Interviewer: The target is a bacterial HhH-GPD domain-containing protein.

Target sequence: MWIPPKSPYDLLQERYWPNDWKILIVCLMLNQTSRKQVEPMIERFFDKWPTASDAAFADEEEMREVVKSLGMYNRRVKTIKNMSNQYLSGFENAKELYGCGKYADDAYRIFMKGDWQDVEPNDQALNKYHDWLKEENNVSV

Starting minibinder: MLDAFEGLSPREKERKMRRMAEEAALAVVFSGMDEEEALRRAMRYWSSLGEDEREELRELFEERVREFRERRAQ

The two are predicted to dock like this:
Amino acid sequence: MWIPPKSPYDLLQERYWPNDWKILIVCLMLNQTSRKQVEPMIERFFDKWPTASDAAFADEEEMREVVKSLGMYNRRVKTIKNMSNQYLSGFENAKELYGCGKYADDAYRIFMKGDWQDVEPNDQALNKYHDWLKEENNVSV
Amino acid sequence: MLDAFEGLSPREKERKMRRMAEEAALAVVFSGMDEEEALRRAMRYWSSLGEDEREELRELFEERVREFRERRAQ
């Protein structure tokens, strides 16, 4: 089983491994936002909706209030619920999931699949983790 | 009333059932959710299933909890 090492950068995705749905939610929340905006609210989100089933069947108004601080909250609620429903149906690549593009796919490959060597992140934080991971694997015993 | 399985083929339904059991087990082992609470929440989403299917999912949930606890200990 692939176990992503903990890095000095402490990415939010590291915190939620091995819960792949939570890692994907973190990626959705970080879209057009910052860690500083997401970090204060993400635990409250997961306290209310700890699973994809909880999110898929969540009351939309309640979810809007929790994600409101991130802006674009009607679109975020739609994206979260659609992605969560698709997650439950199964997938091969994260790009298949509603709202998940290269960023979410790169994170999923690095943290969940372990095929990180072929990943070339555009995201700055994910790139720092990836570069660090390369250095860790090149260190002589 | 919610029907988590409306419109699914038999294969799609089985896959979704298994994934729902797995996510509940992840919440127990890695998010500290109470095992009885996690099962109660999951049973609400499984309420449209027959009794045999719910029993199968409960057993799968318990098996996944054991497996994840073993992996965590390594």

Designer: Every structure and effect here is computational, with each verdict coming from a prediction model and none from an assay.

Interviewer: What does R15Q+Y45T do to the binder?

Designer: Predicted binding is far weaker, and the model cannot place the mutant reliably. In the parent, R15 on helix 1 hydrogen-bonds to the backbone of target S89. Y45 on helix 2 lies against target S53, D54 and F57 and hydrogen-bonds to D54. Shorter side chains may fall short of these partners, but neither mutation is tested alone.

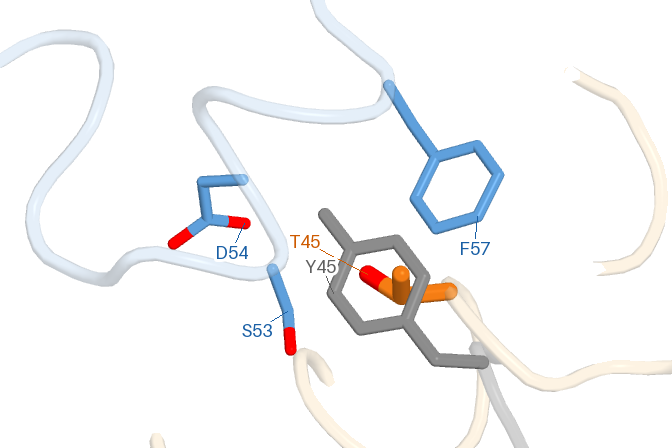
Y45T beside target S53, D54 and F57, with the old side chain gray, the new one orange and target residues blue. These views use one predicted model apiece and draw its polar contacts as dashes; only those that persist from model to model count as bonds in the text.

Interviewer: And A4I+E23A?

Designer: The modelled interface deteriorates sharply. Loop residue 4 still meets target F57. On helix 1, however, E23 hydrogen-bonded to the backbone of target A52 and S53 and to the S53 side chain, whereas alanine only grazes target T51. Losing those bonds is the likelier cause.

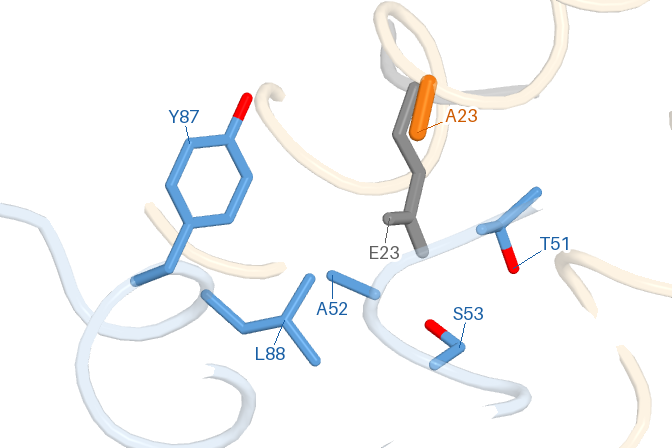
E23A with target T51, A52 and S53.

Interviewer: How does E23T+L26V+R41Q fare?

Designer: It is far inferior by the score, with no dependable binding arrangement. Besides altering E23, it shortens helix 1's L26, which rested on target N19, and removes the charge that helix 2's R41 used for a salt bridge to target D54. Any of these could matter.

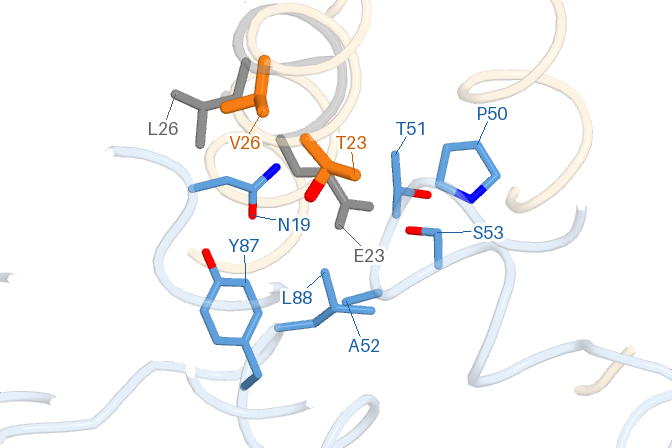
E23T+L26V laid onto the parent's pose, near target N19, T51, A52 and S53.

Interviewer: What about L2H+R15Y+E23R?

Designer: The predicted effect is strongly negative, and placement is again uncertain. The mutations alter loop residue L2, which touched target F57, and both hydrogen-bonding residues R15 and E23. Arginine cannot accept hydrogen bonds as glutamate does, which may contribute.

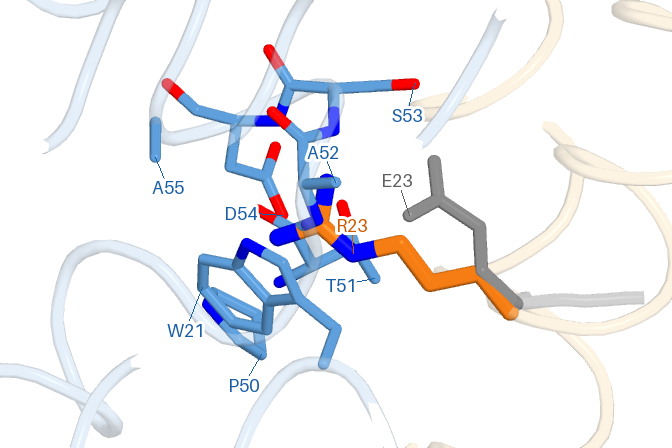
E23R laid onto the parent's pose, near target T51, A52 and S53.

Interviewer: Next is L2M+K16M.

Designer: Predicted binding is much weaker. Residue 2 leaves target F57, while residue 16 on helix 1 stays against target L88. Elsewhere, binder E23 loses its bonds to target S53, and binder S31 its bond to target K22. That suggests a shift in how helix 1 sits.

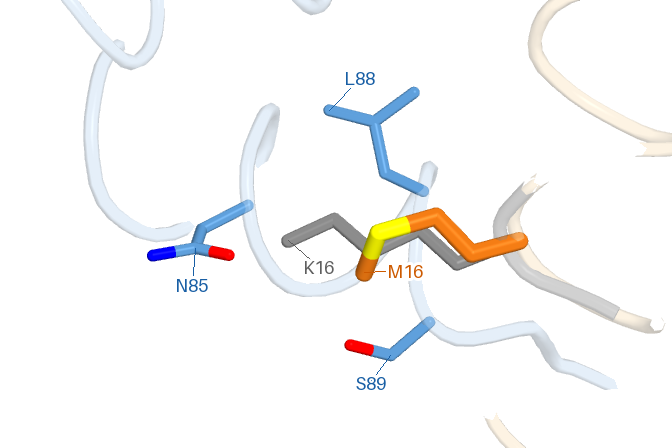
K16M with target N85, L88 and S89.

Interviewer: What happens with K16R+E23N?

Designer: The modelled interface improves, and this mutant becomes the parent. Where lysine simply leaned on target L88, R16 also hydrogen-bonds to target S89 and to both the backbone and side chain of N85. Arginine's broad tip suits several acceptors at once. N23 gives up target S53 but keeps a bond to the A52 backbone and meets Y87. Binder M20 also settles against target L88. The credit belongs to the pair.

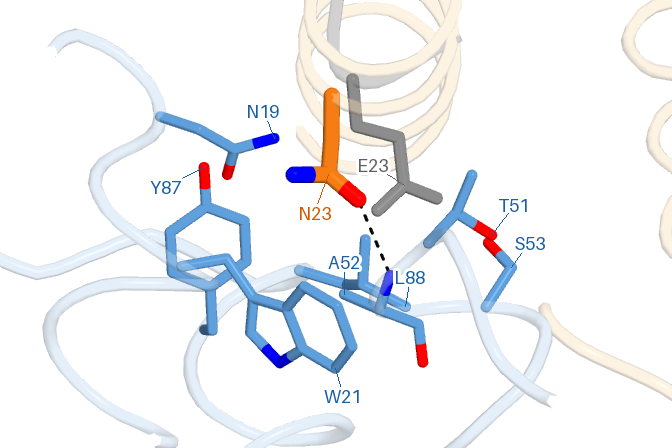
E23N with target A52, S53 and Y87.

Interviewer: How about L2S+F30W+Y45L?

Designer: By the score it is greatly inferior, with no settled position on the target. Binder L2 only skimmed target F57, so it had little to lose. More plausibly, tryptophan fits poorly where helix 1's F30 met target P18, or leucine cannot replace Y45's ring and its bond to target D54.

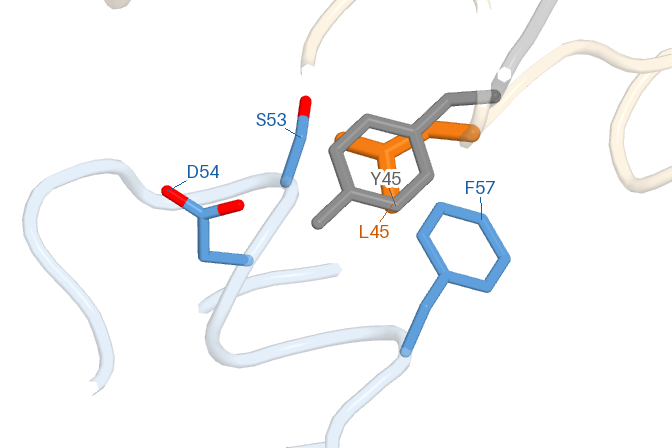
Y45L laid onto the parent's pose, beside target S53, D54 and F57.

Interviewer: And R15E+A27E?

Designer: Predicted binding is weaker. E27 on helix 1 gains a salt bridge to target K22 and presses against P50 and T51, which alanine only brushed. E15 loses the bond to the backbone of target S89. The new bridge may not repay the cost of stripping water from a charge, though the contacts don't settle the cause.

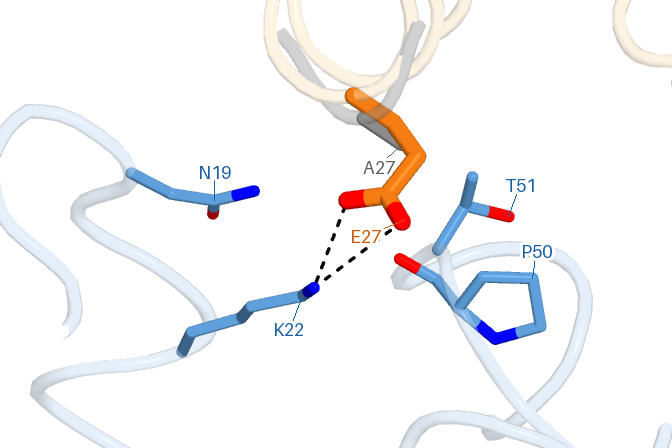
A27E with target K22, P50 and T51.

Interviewer: What does L2I+R19E+M20R give?

Designer: A large negative predicted effect, with no trustworthy pose. On helix 1, R19 lay across target Y87, L88, G90 and F91 and bonded to the Y87 backbone, while M20 touched target L88. One charge is reversed and another introduced beside that leucine, so the blame is unclear.

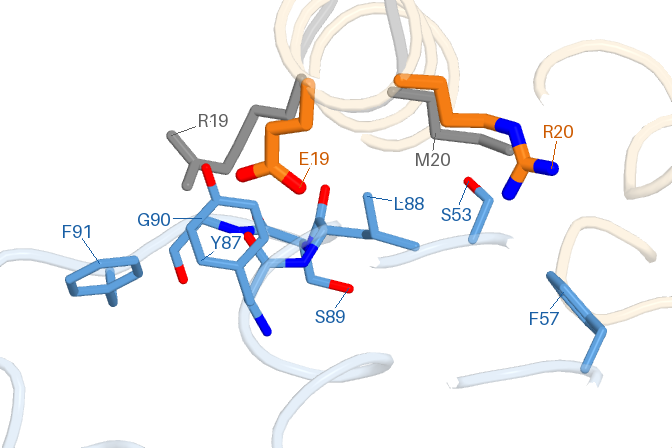
R19E+M20R laid onto the parent's pose, near target Y87, L88, G90 and F91.

Interviewer: Then N23L+F30Y+Y45R?

Designer: The modelled interface deteriorates severely, and the binder's location becomes uncertain. Leucine's side chain cannot make N23's bond to target A52, and F30Y adds a hydroxyl near target P18. Arginine at 45 might seem suited to target D54, but it sacrifices the ring that lay against F57.

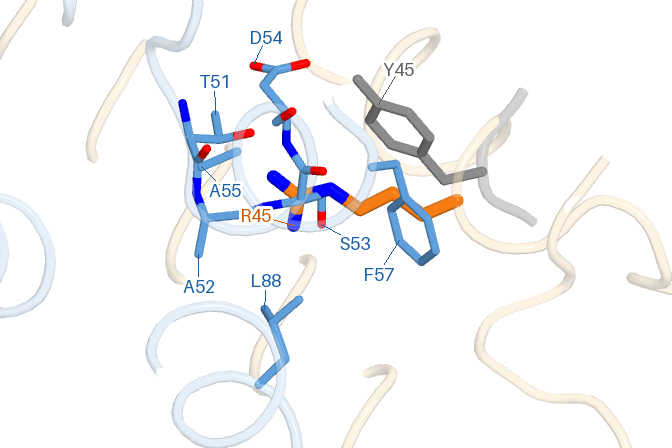
Y45R laid onto the parent's pose, near target S53, D54 and F57.

Interviewer: What about L2P+G50S?

Designer: The score is essentially unchanged, so the parent stays. Proline sits more firmly against target F57 than leucine did, without apparent benefit. Binder loop position 50 has no lasting contact with the target as either residue.

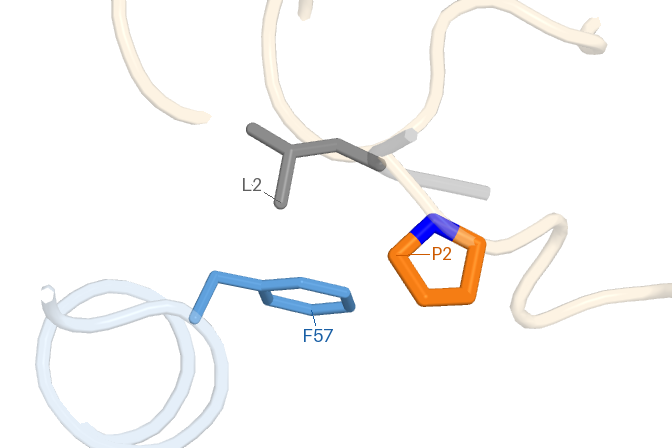
L2P beside target F57.

Interviewer: How does R19W+R41K+Y45L do?

Designer: Predicted binding is far weaker, and no reliable complex emerges. Tryptophan brings a bulky ring to the patch around target Y87. Lysine keeps the charge at 41 but has less reach, and Y45L removes a hydroxyl, so both binder partners of target D54 change together. Every mutant replacing Y45 so far has fared badly, always alongside other mutations.

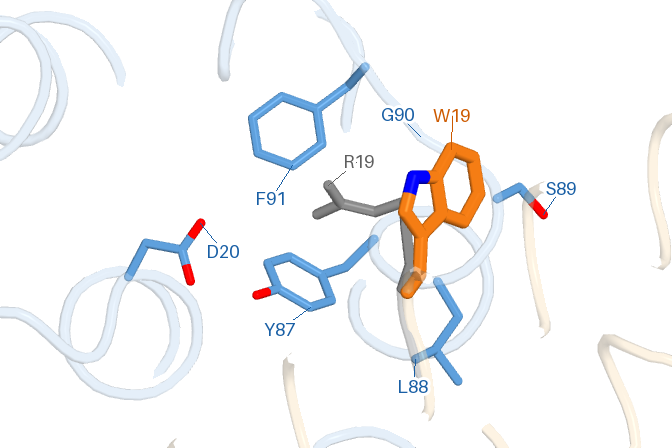
R19W laid onto the parent's pose, near target Y87, L88, G90 and F91.

Interviewer: And A4W+F30M+S31Q?

Designer: It is far inferior by the score. W4 spreads from target F57 to A56 and L88, and M30 still meets target P18. Q31, on helix 1, trades serine's bond to target K22 for one to N19 while still touching K22. These contacts don't explain the drop, and a larger footprint is evidently no guarantee.

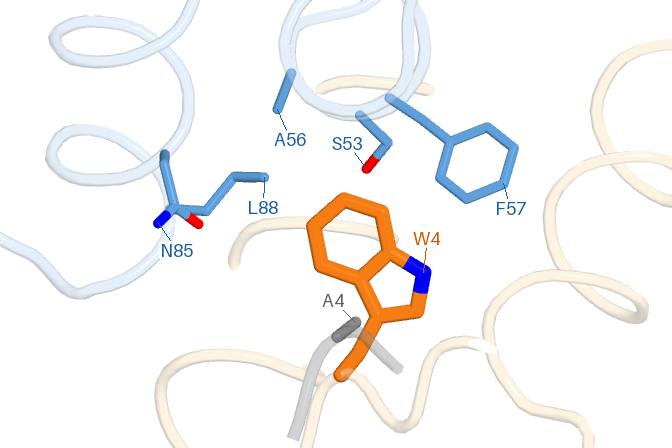
A4W with target A56, F57 and L88.

Interviewer: What comes of M20R+M33F?

Designer: The predicted effect is heavily negative, and the model finds no convincing fit. Binder M20 lay against target L88, and loop residue M33 against target P50. A charge may suit the first spot poorly, or a rigid ring the second. Both mutants carrying M20R have lost their pose, which makes it a suspect.

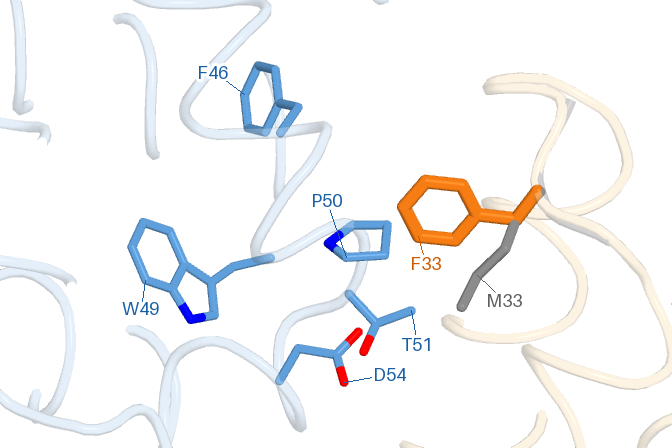
M33F laid onto the parent's pose, near target W49, P50 and T51.

Interviewer: Next, R15I+W46S+R71L.

Designer: Predicted binding is stronger, and all three mutations pass into the new parent. I15 loses the bond to target S89 and only skims L88, S89 and G90. Loop position 46 has no stable target contact before or after. L71 on helix 3 touches target M1 as arginine did, perhaps as a better hydrophobic match. Binder R41 nestles closer to target D54, while binder M20 leaves target L88. The contacts don't clearly explain the gain, but R15's bond proves dispensable here.

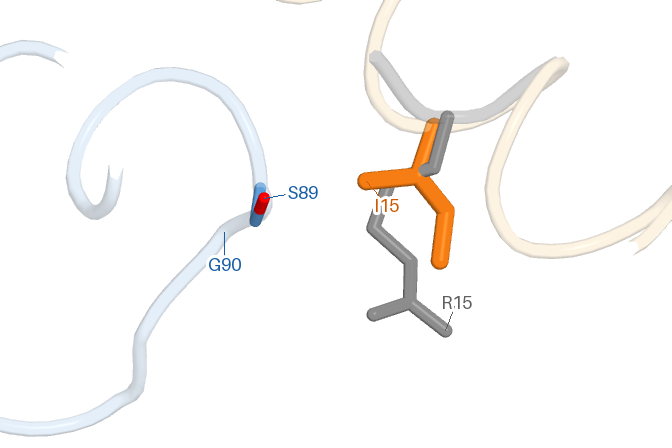
R15I beside target S89 and G90.

Interviewer: What does R19F+L71A do?

Designer: The modelled interface holds level, and the parent stays. F19 covers the same target residues as arginine, Y87, L88, G90 and F91, without the backbone bond. A71 lets go of target M1. Neither lost interaction seems essential, which weakens the hydrophobic explanation for L71.

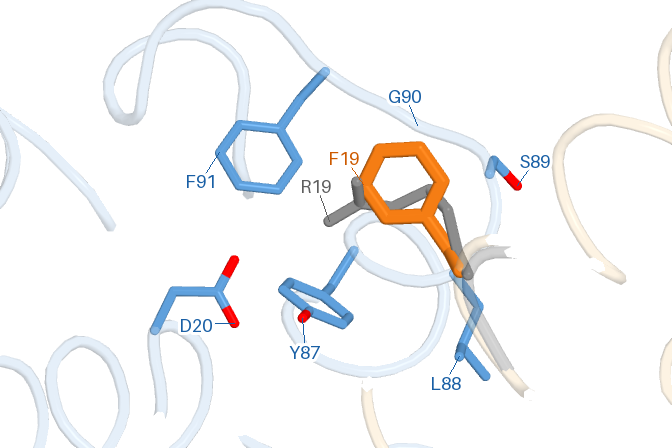
R19F with target Y87, L88, G90 and F91.

Interviewer: And I15V+R19E+L71V?

Designer: Predicted binding is about the same. V15 remains at the fringe, V71 still meets target M1, and E19 retains only target L88 and G90. Since this parent tolerates R19E, the earlier collapse with it may owe more to M20R, although the parents differ.

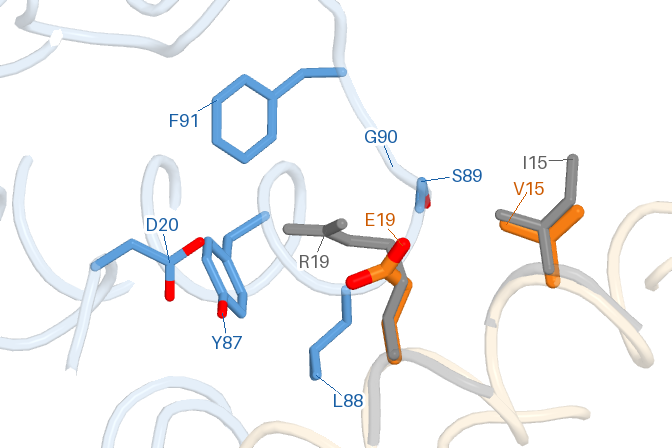
R19E+I15V near target L88, S89 and G90.

Interviewer: How about A4L+R19L+L26V?

Designer: The predicted effect is neutral. L4 adds target S53 to its F57 contact, L19 keeps only target L88, and V26 meets target P18 and N19 as leucine did. Binder R16 gains a bond to the target's L88 backbone. Gains may offset losses, or these positions may simply be permissive.

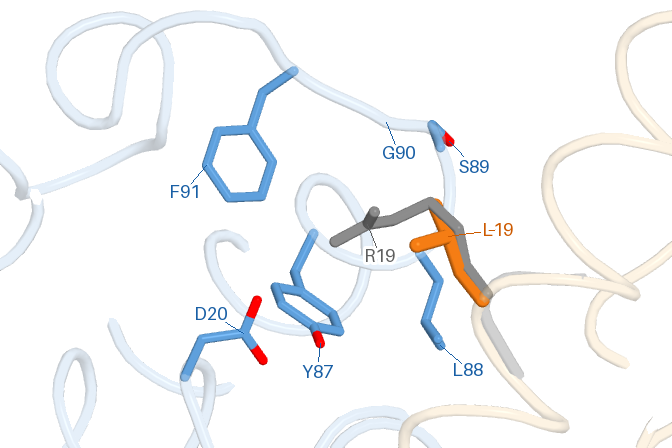
R19L near target Y87, L88 and F91.

Interviewer: What happens with N23Q+S31D?

Designer: It ties with the parent by the score and is not carried forward. Q23 keeps the backbone bond to target A52, adds bonds to target N19 and Y87, and reaches W21. D31 turns the hydrogen bond with target K22 into a salt bridge. Extra polar contacts bring no net gain, possibly because they displace equally good bonds to water.

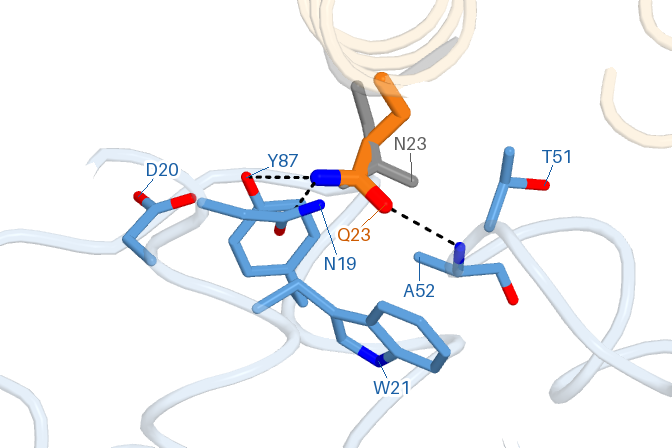
N23Q with target N19, W21, A52 and Y87.

Interviewer: Which design is best overall?

Designer: The one carrying R15I+K16R+E23N+W46S+R71L. Its modelled interface is confident and far superior to the starting one.

Final sequence: MLDAFEGLSPREKEIRMRRMAENAALAVVFSGMDEEEALRRAMRYSSSLGEDEREELRELFEERVREFRELRAQ

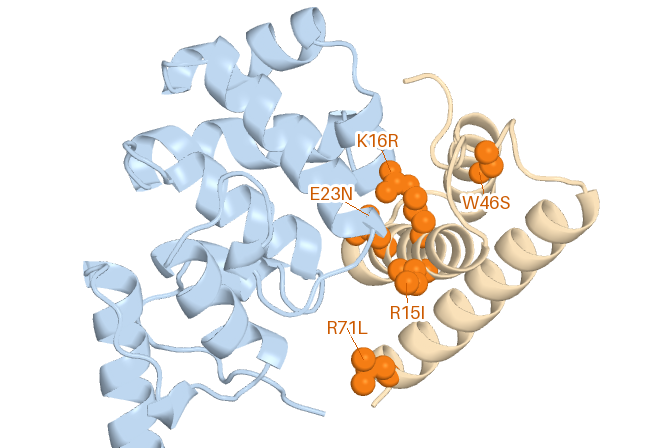
The final complex, with the target pale blue, the binder pale orange and side chains differing from the start as orange spheres.

Interviewer: So what does this target want from a binder?

Designer: On helix 1, the predictions favor arginine at 16, bonding to target N85 and S89, together with an amide at 23, asparagine or glutamine, that reaches the backbone of target A52. On helix 2, they favor keeping R41 and Y45 around target D54, with the tyrosine ring against F57. Hydrophobic side chains at binder 26, 30 and 33 cover the target's P18, N19 and P50, and serine or aspartate at 31 serves target K22. Binder positions 4, 15, 19 and 71 accept some variety in the final parent.

The predictions argue against replacing Y45 or F30, putting arginine at 20, or using alanine, threonine, leucine or arginine at 23. All those mutations came in combinations, so each warning is an inference. Added bulk and extra salt bridges bring no dependable predicted gain.